NusG is a bacterial transcription termination and antitermination protein, and the target here came from Bacillota.

Target sequence: MKWYAIFVESGKEEVVQKYLRLYFNEQSLKSIVPKRLVPEKKSGIVYNVLKNFFPGYVLIQTEMTNEMFHKIKKIPRSLRLVNNGSYYSQDEGAYYSSIEEKEITPILQLMGNGEVVDYSKVYLENSKVIVESGPLKGLEGIIKKVDKHKNRAKIFLTFMGVEKTIDVGIEILSKPL

Starting binder, a 63-residue minibinder: MTREEYRKEAKEFRKAVAEKIKENGLTEEQKDAALEILDDLSKEFGPDELIKELLELIKEKRQ

This is the structural model for those sequences.
Amino acid sequence: MKWYAIFVESGKEEVVQKYLRLYFNEQSLKSIVPKRLVPEKKSGIVYNVLKNFFPGYVLIQTEMTNEMFHKIKKIPRSLRLVNNGSYYSQDEGAYYSSIEEKEITPILQLMGNGEVVDYSKVYLENSKVIVESGPLKGLEGIIKKVDKHKNRAKIFLTFMGVEKTIDVGIEILSKPL
Amino acid sequence: MTREEYRKEAKEFRKAVAEKIKENGLTEEQKDAALEILDDLSKEFGPDELIKELLELIKEKRQ
């Protein structure tokens, strides 16, 4: 089984996910809509805001056969299965590419057992970011920079061959002596 | 969404539910998903006869 992306209208990701869960049992198709928790300041008050990682996409794990492809096309409000190019994939038996293992692996690691990337606890030492705990632990190499004032880390991911810079929430800890 | 788009989506949803019931009925997870979809659809145009049929179809094994 491999991972694929379904392109959907932005804002309809959860609707499509509900239809997928109706049409398929979890053994035949799993679906996720990756989300991130980000702090936003509004009128001096900080709010925890839930945002999609990839607006307009639902990620699925399945064995992609011609039958499965046709069933997915029937899902209401789904627009199309995404590919990296117009070519026939011999391994997948369809005109679609799975998400590369190197791309999906850090996404799954960030989410752990859920669909929401929560805040990581970090501290700053000699202009370096040290991840003490949370989703970014073990993924320090994708951290592009930290915004201490907004309590965000800007991370670097590749999704469907396109490089993305995405903000995730952090909690900046006092350095222990 | 337009009323025509709504009716098309509700018709496809009814068809999918009916097929699942013919096979082996809905699992509890599938019932939950179906009820959430019904709730979403009723927010668009309110309950109508098609939505009432879908609700009865989902609950039929309880009769």

The site on the target comprised a helical face bearing Lys18, Tyr19, Arg21, Leu22 and Tyr23, and a nearby loop bearing Pro76 and Arg77. The binder addressed it with its first two helices. Every structure and outcome below was predicted, and no binding was measured.

## Variant 1: position 36

Mutating glutamate 36 to isoleucine, in the binder's second helix, outperformed the starting design in silico and produced a new incumbent. Both side chains rested against target Lys18, whose hydrocarbon stem may suit a nonpolar partner. Binder Asp40 gained contacts with target Lys12 and Val15, while Ala33 and Ile37 drew away from target Leu22.

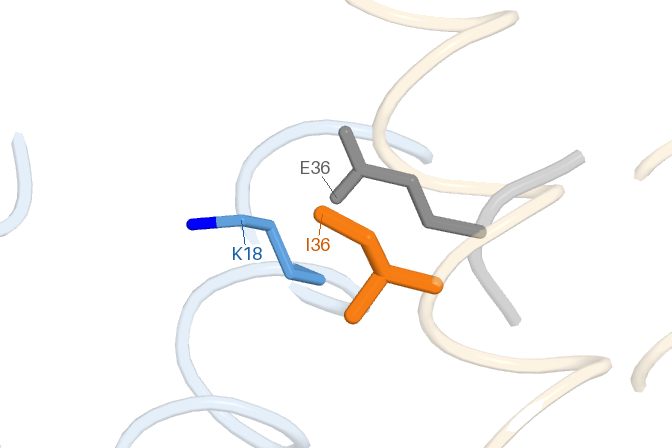
Glutamate 36 to isoleucine beside target Lys18, with the old side chain gray, the new one orange and target residues blue. Dashes in these pictures mark polar contacts in a single prediction; the text goes by what most predictions agree on, which may be fewer bonds.

## Variant 2: positions 33, 36, 37 and 41

Alanine 33 to histidine, isoleucine 36 to methionine, isoleucine 37 to methionine and leucine 41 to valine together underperformed the incumbent badly in silico. These second-helix positions had mainly faced target Lys18 and Tyr19. No reliable complex emerged, and no single mutation could be blamed.

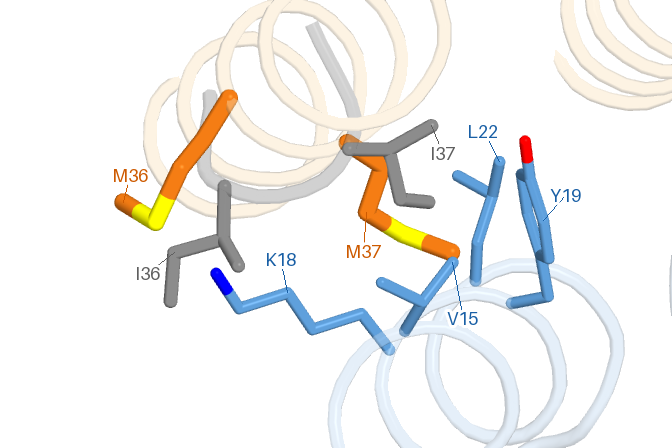
Isoleucines 36 and 37 to methionine, with target Val15, Lys18, Tyr19 and Leu22.

## Variant 3: position 41

Leucine 41 to tyrosine also underperformed heavily in silico. This second-helix leucine had only grazed target Tyr19 and Arg77, yet its replacement left the binding mode uncertain. A rigid, bulky ring may have lacked room there.

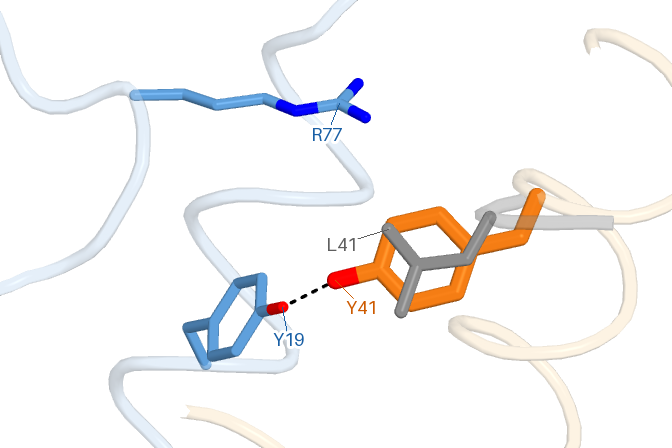
Leucine 41 to tyrosine, near target Tyr19 and Arg77.

## Variant 4: position 9

With glutamate 9 to methionine, in the first helix, the binder underperformed by a wide margin in silico. The glutamate had hydrogen-bonded to target Tyr19, lain against Pro76 and formed a salt bridge with Arg77. Methionine could reproduce neither polar interaction, which may explain why no dependable placement was found.

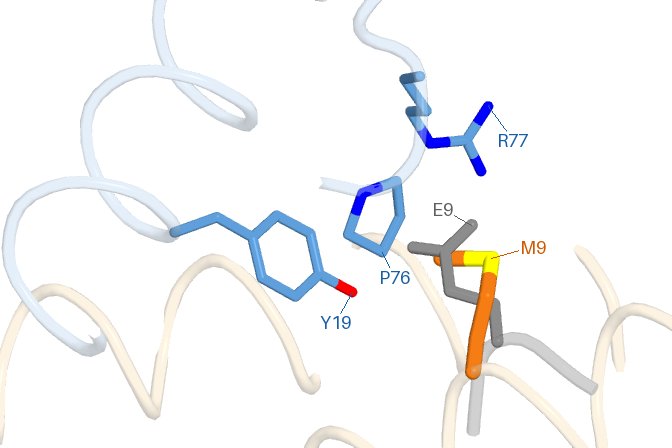
Glutamate 9 to methionine, with target Tyr19, Pro76 and Arg77.

## Variant 5: position 40

Changing aspartate 40 to tyrosine gave a variant that severely underperformed in silico. From the second helix, the aspartate had paired with target Lys12 and Arg77 and touched Val15. Both the lost charge and the added bulk could have contributed to the unresolved binding mode.

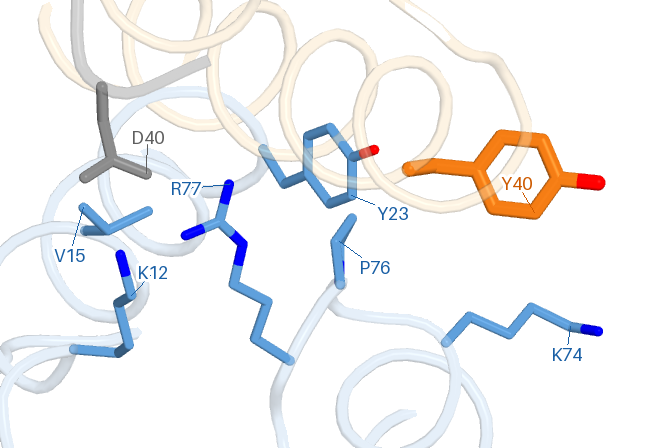
Aspartate 40 to tyrosine, overlaid on the earlier complex near target Lys12, Val15 and Arg77.

## Variant 6: position 37

Isoleucine 37 to tryptophan underperformed the incumbent sharply in silico. The isoleucine had fitted against target Lys18 and Tyr19, where the second helix met the target's helical face. The much larger indole probably could not be accommodated, and no convincing complex formed.

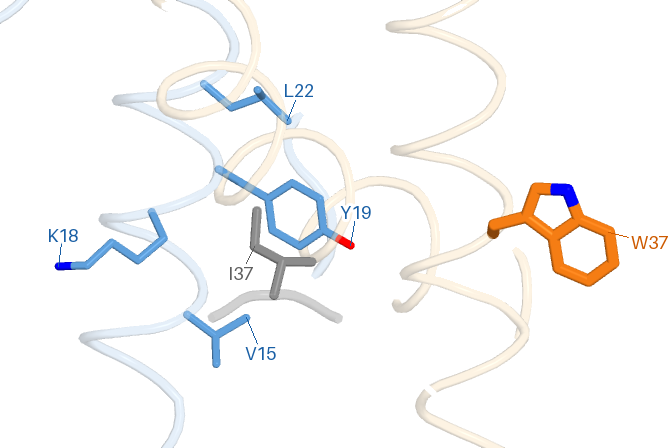
Isoleucine 37 to tryptophan, overlaid on the earlier complex with target Val15, Lys18, Tyr19 and Leu22.

## Variant 7: position 33

The mutation alanine 33 to proline underperformed greatly in silico. Alanine had set its methyl group against target Lys18, whereas the variant found no settled position. Proline lacks a backbone amide hydrogen and may have distorted the second helix.

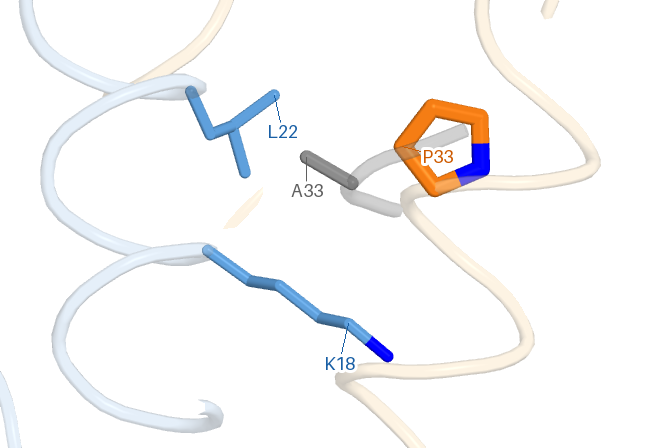
Alanine 33 to proline, beside target Lys18 and Leu22.

## Variant 8: position 33

Replacing alanine 33 with phenylalanine likewise underperformed by far in silico, with no trustworthy complex. Phenylalanine is compatible with a helix, so crowding near target Lys18 was the likelier cause. The histidine tried here in variant 2 was also bulky.

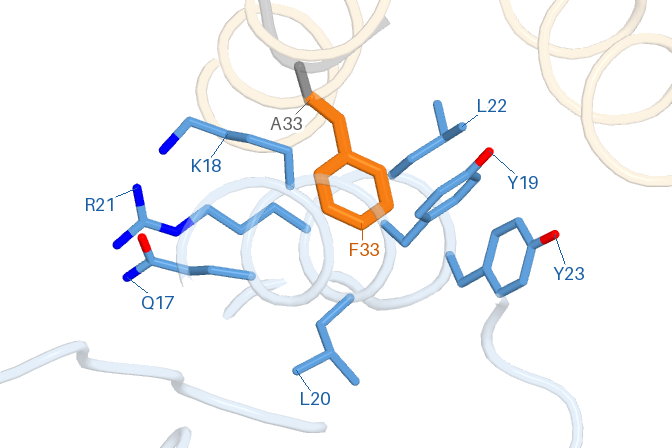
Alanine 33 to phenylalanine, overlaid on the earlier complex near target Lys18, Arg21 and Leu22.

## Variant 9: positions 17, 20, 26 and 29

A variant combining valine 17 to glutamate, lysine 20 to leucine, leucine 26 to phenylalanine and glutamate 29 to serine underperformed drastically in silico. Val17 and Lys20 in the first helix, and Leu26 in the following loop, had skimmed target Leu22. Binder Glu29, in the second helix, had paired with target Arg21 but also lain near the like-charged target Glu26. The variant could not be placed with any certainty, and the individual effects were inseparable.

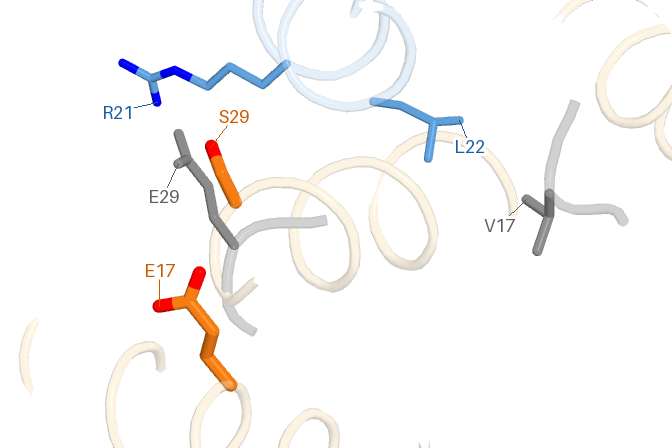
Glutamate 29 to serine and valine 17 to glutamate, with target Arg21 and Leu22.

## Variant 10: position 16

Alanine 16 to valine outperformed the incumbent in silico and replaced it. The first-helix alanine had touched target Tyr23, and valine reached Leu22 as well. This modest enlargement plausibly filled space against a hydrophobic patch without crowding it.

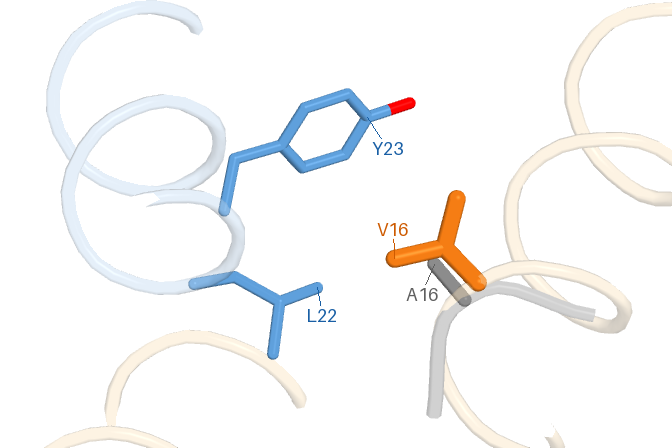
Alanine 16 to valine, against target Leu22 and Tyr23.

## Variant 11: position 9

When glutamate 9 was mutated to arginine, the binder underperformed the new incumbent steeply in silico. Arginine still touched target Pro76 but lost the hydrogen bond to Tyr19 and the salt bridge to Arg77, whose charge it now shared. Binder Lys20 and Gln30 also lost their hydrogen bonds to the target backbone. As with methionine, the first helix was left without an acidic partner for Arg77, a plausible cause.

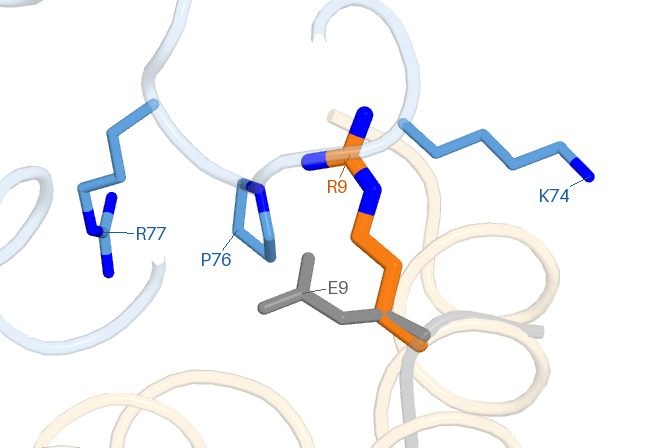
Glutamate 9 to arginine, with the old binder overlaid on the new complex near target Lys74, Pro76 and Arg77.

## Variant 12: position 37

Shortening isoleucine 37 to valine made the binder underperform substantially in silico. Valine kept the contacts with target Lys18 and Tyr19, although binder Gln30 lost its hydrogen bond to the backbone of target Leu22. These small differences did not readily explain so large a decline.

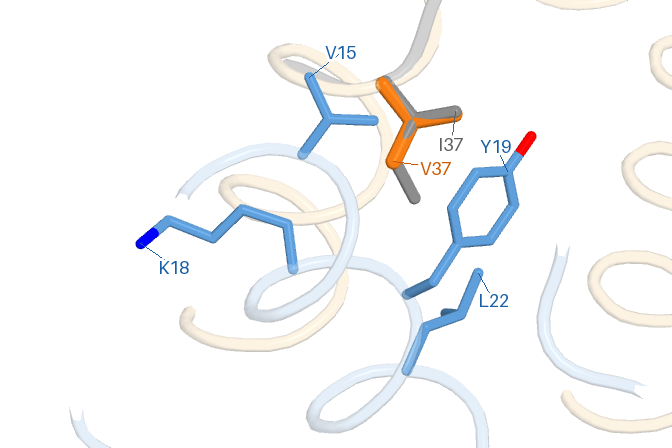
Isoleucine 37 to valine, with target Val15, Lys18, Tyr19 and Leu22.

## Variant 13: position 41

Leucine 41 to isoleucine roughly matched the incumbent in silico and was not retained. Both isomers merely brushed target Tyr19 and Arg77. Binder Phe13 lost contact with target Tyr19 and Gln30 lost its backbone hydrogen bond, at no evident cost, so that bond alone was unlikely to explain variant 12.

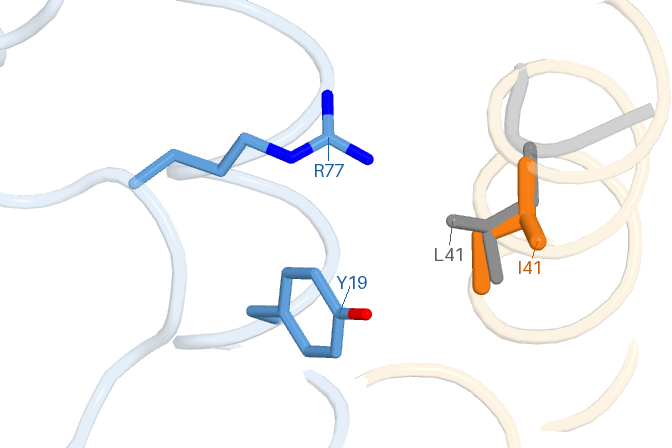
Leucine 41 to isoleucine, near target Tyr19 and Arg77.

## Variant 14: positions 6, 9, 37 and 41

Tyrosine 6 to aspartate, glutamate 9 to arginine, isoleucine 37 to valine and leucine 41 to isoleucine jointly outperformed the incumbent in silico, and all were carried forward.

The binder shifted on the target. In the first helix, Tyr6 had made no stable contact, but Asp6 formed a salt bridge with target Arg77 and hydrogen-bonded to its backbone. Arg9 now hydrogen-bonded to the backbone of target Lys73 and lay along Lys74. Binder Ala10 and Phe13 gained contact with target Pro76, and Phe13 also reached Tyr23. In the second helix, Val37 added target Leu22 to its partners, while Ile41 stayed peripheral.

Individually, the arginine and valine had been very costly and the isoleucine neutral. Asp6 may have taken over the pairing with target Arg77, freeing position 9 for another role. It was never tested alone, however, so the gain belonged to the combination.

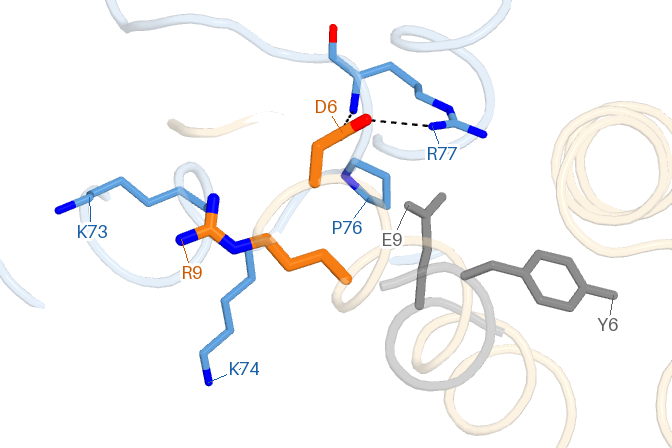
Glutamate 9 to arginine and tyrosine 6 to aspartate, with the old binder overlaid on the new complex near target Lys73, Lys74, Pro76 and Arg77.

## Variant 15: position 13

Phenylalanine 13 to isoleucine underperformed this incumbent by a large margin in silico. The first-helix ring had spanned target Tyr19, Leu22, Tyr23 and Pro76, and the smaller isoleucine missed Leu22. Binder Asp6 also lost its salt bridge to target Arg77, and Ala10 left Pro76, suggesting that the ring helped seat the helix.

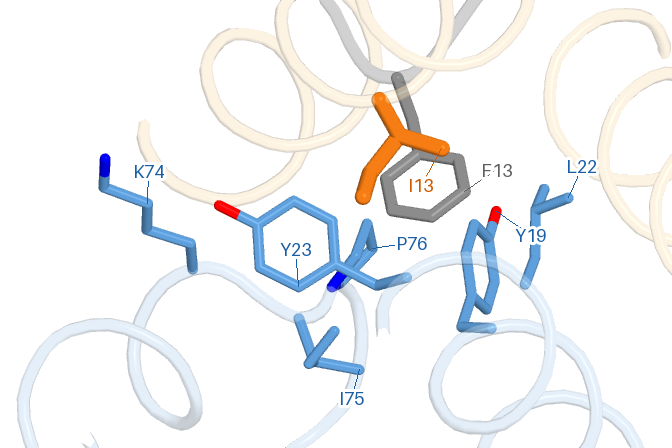
Phenylalanine 13 to isoleucine, among target Tyr19, Leu22, Tyr23 and Pro76.

## Variant 16: position 14

Mutation of arginine 14 to valine performed on a par with the incumbent in silico and was not adopted. Neither residue at this first-helix position engaged the target consistently. Binder Arg9 gained hydrogen bonds to target Ile75 and Ser78, without a discernible benefit.

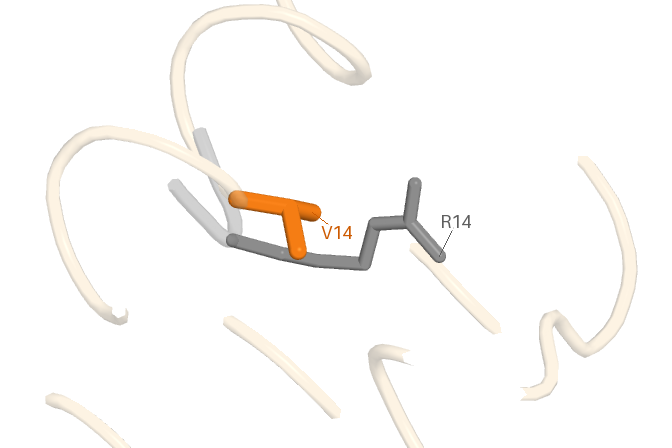
Arginine 14 to valine, with no target residue close enough to be drawn.

## Variant 17: position 13

The phenylalanine 13 to methionine variant strongly underperformed in silico. Methionine retained target Tyr19, Tyr23 and Pro76 but lost Leu22, and binder Ala10 again left Pro76. New hydrogen bonds from binder Arg9 and Gln30 did not compensate. A flexible chain apparently made a poor substitute for a flat ring.

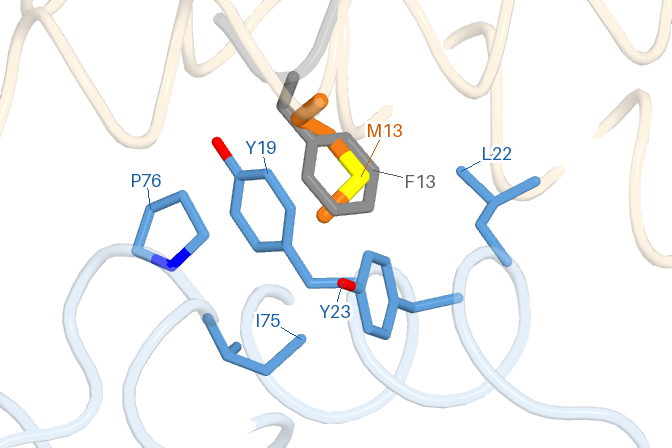
Phenylalanine 13 to methionine, among target Tyr19, Leu22, Tyr23 and Pro76.

## Variant 18: position 34

Alanine 34 to leucine, in the second helix, underperformed in silico. Both residues touched target Leu22, and binder Ile41 and Glu44 gained contact with target Tyr19 and Arg77, respectively. The contacts did not account for the decline, though the added bulk may have strained the fit.

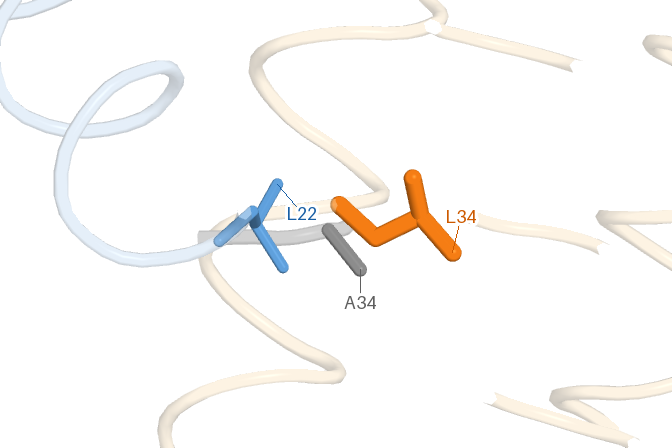
Alanine 34 to leucine, beside target Leu22.

## Variant 19: position 13

Enlarging phenylalanine 13 to tryptophan underperformed in silico, though less severely than isoleucine or methionine. The indole reached target Ile75 and hydrogen-bonded to the backbone of Lys74, but lost Leu22, while binder Arg9 no longer lay along Lys74. Aromatic character seemed to help, yet every replacement at this position gave up its contact with Leu22.

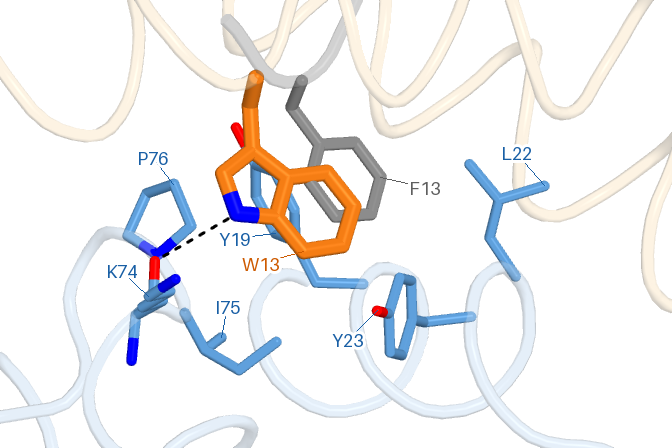
Phenylalanine 13 to tryptophan, among target Tyr19, Leu22, Tyr23, Lys74, Ile75 and Pro76.

## The resulting design

Variant 14 was the best overall, far outperforming the starting design in silico with a confidently predicted interface. It carried Asp6, Arg9, Val16, Ile36, Val37 and Ile41.

Final sequence: MTREEDRKRAKEFRKVVAEKIKENGLTEEQKDAALIVLDDISKEFGPDELIKELLELIKEKRQ

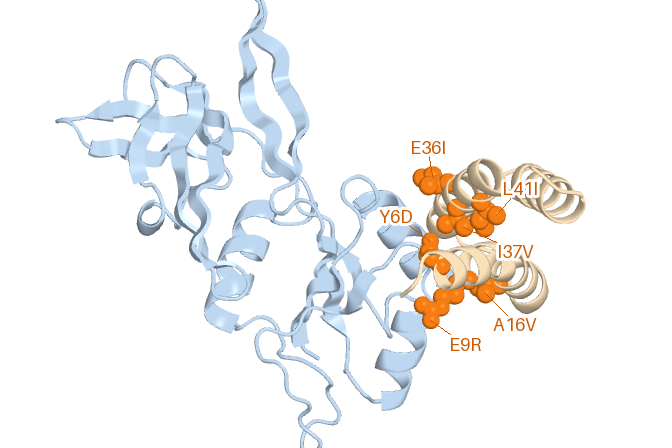
The final complex, with the target pale blue, the binder pale orange and side chains that differ from the start as orange spheres.

## What the target asked of a binder

The predictions favored a hydrophobic center flanked by acidic residues. Binder Phe13 bridged target Tyr19, Leu22, Tyr23 and Pro76, and outperformed smaller, more flexible and larger alternatives. Around it, the models preferred valine at binder position 16 against target Tyr23, isoleucine at 36 against Lys18, and alanines at 33 and 34 near Leu22. Position 37 suited a branched aliphatic residue, with valine favored only in the combination that shifted the binder.

At the edge, binder Asp6, Asp40 and Glu44 paired with target Arg77, and Asp40 also with Lys12. Arginine at binder position 9 was favored only in that same combination, where Asp6 supplied an acid nearby.

The predictions disfavored leaving the first helix without an acidic partner for target Arg77, introducing proline at binder position 33, and adding bulk at positions 33, 34, 37, 40 or 41.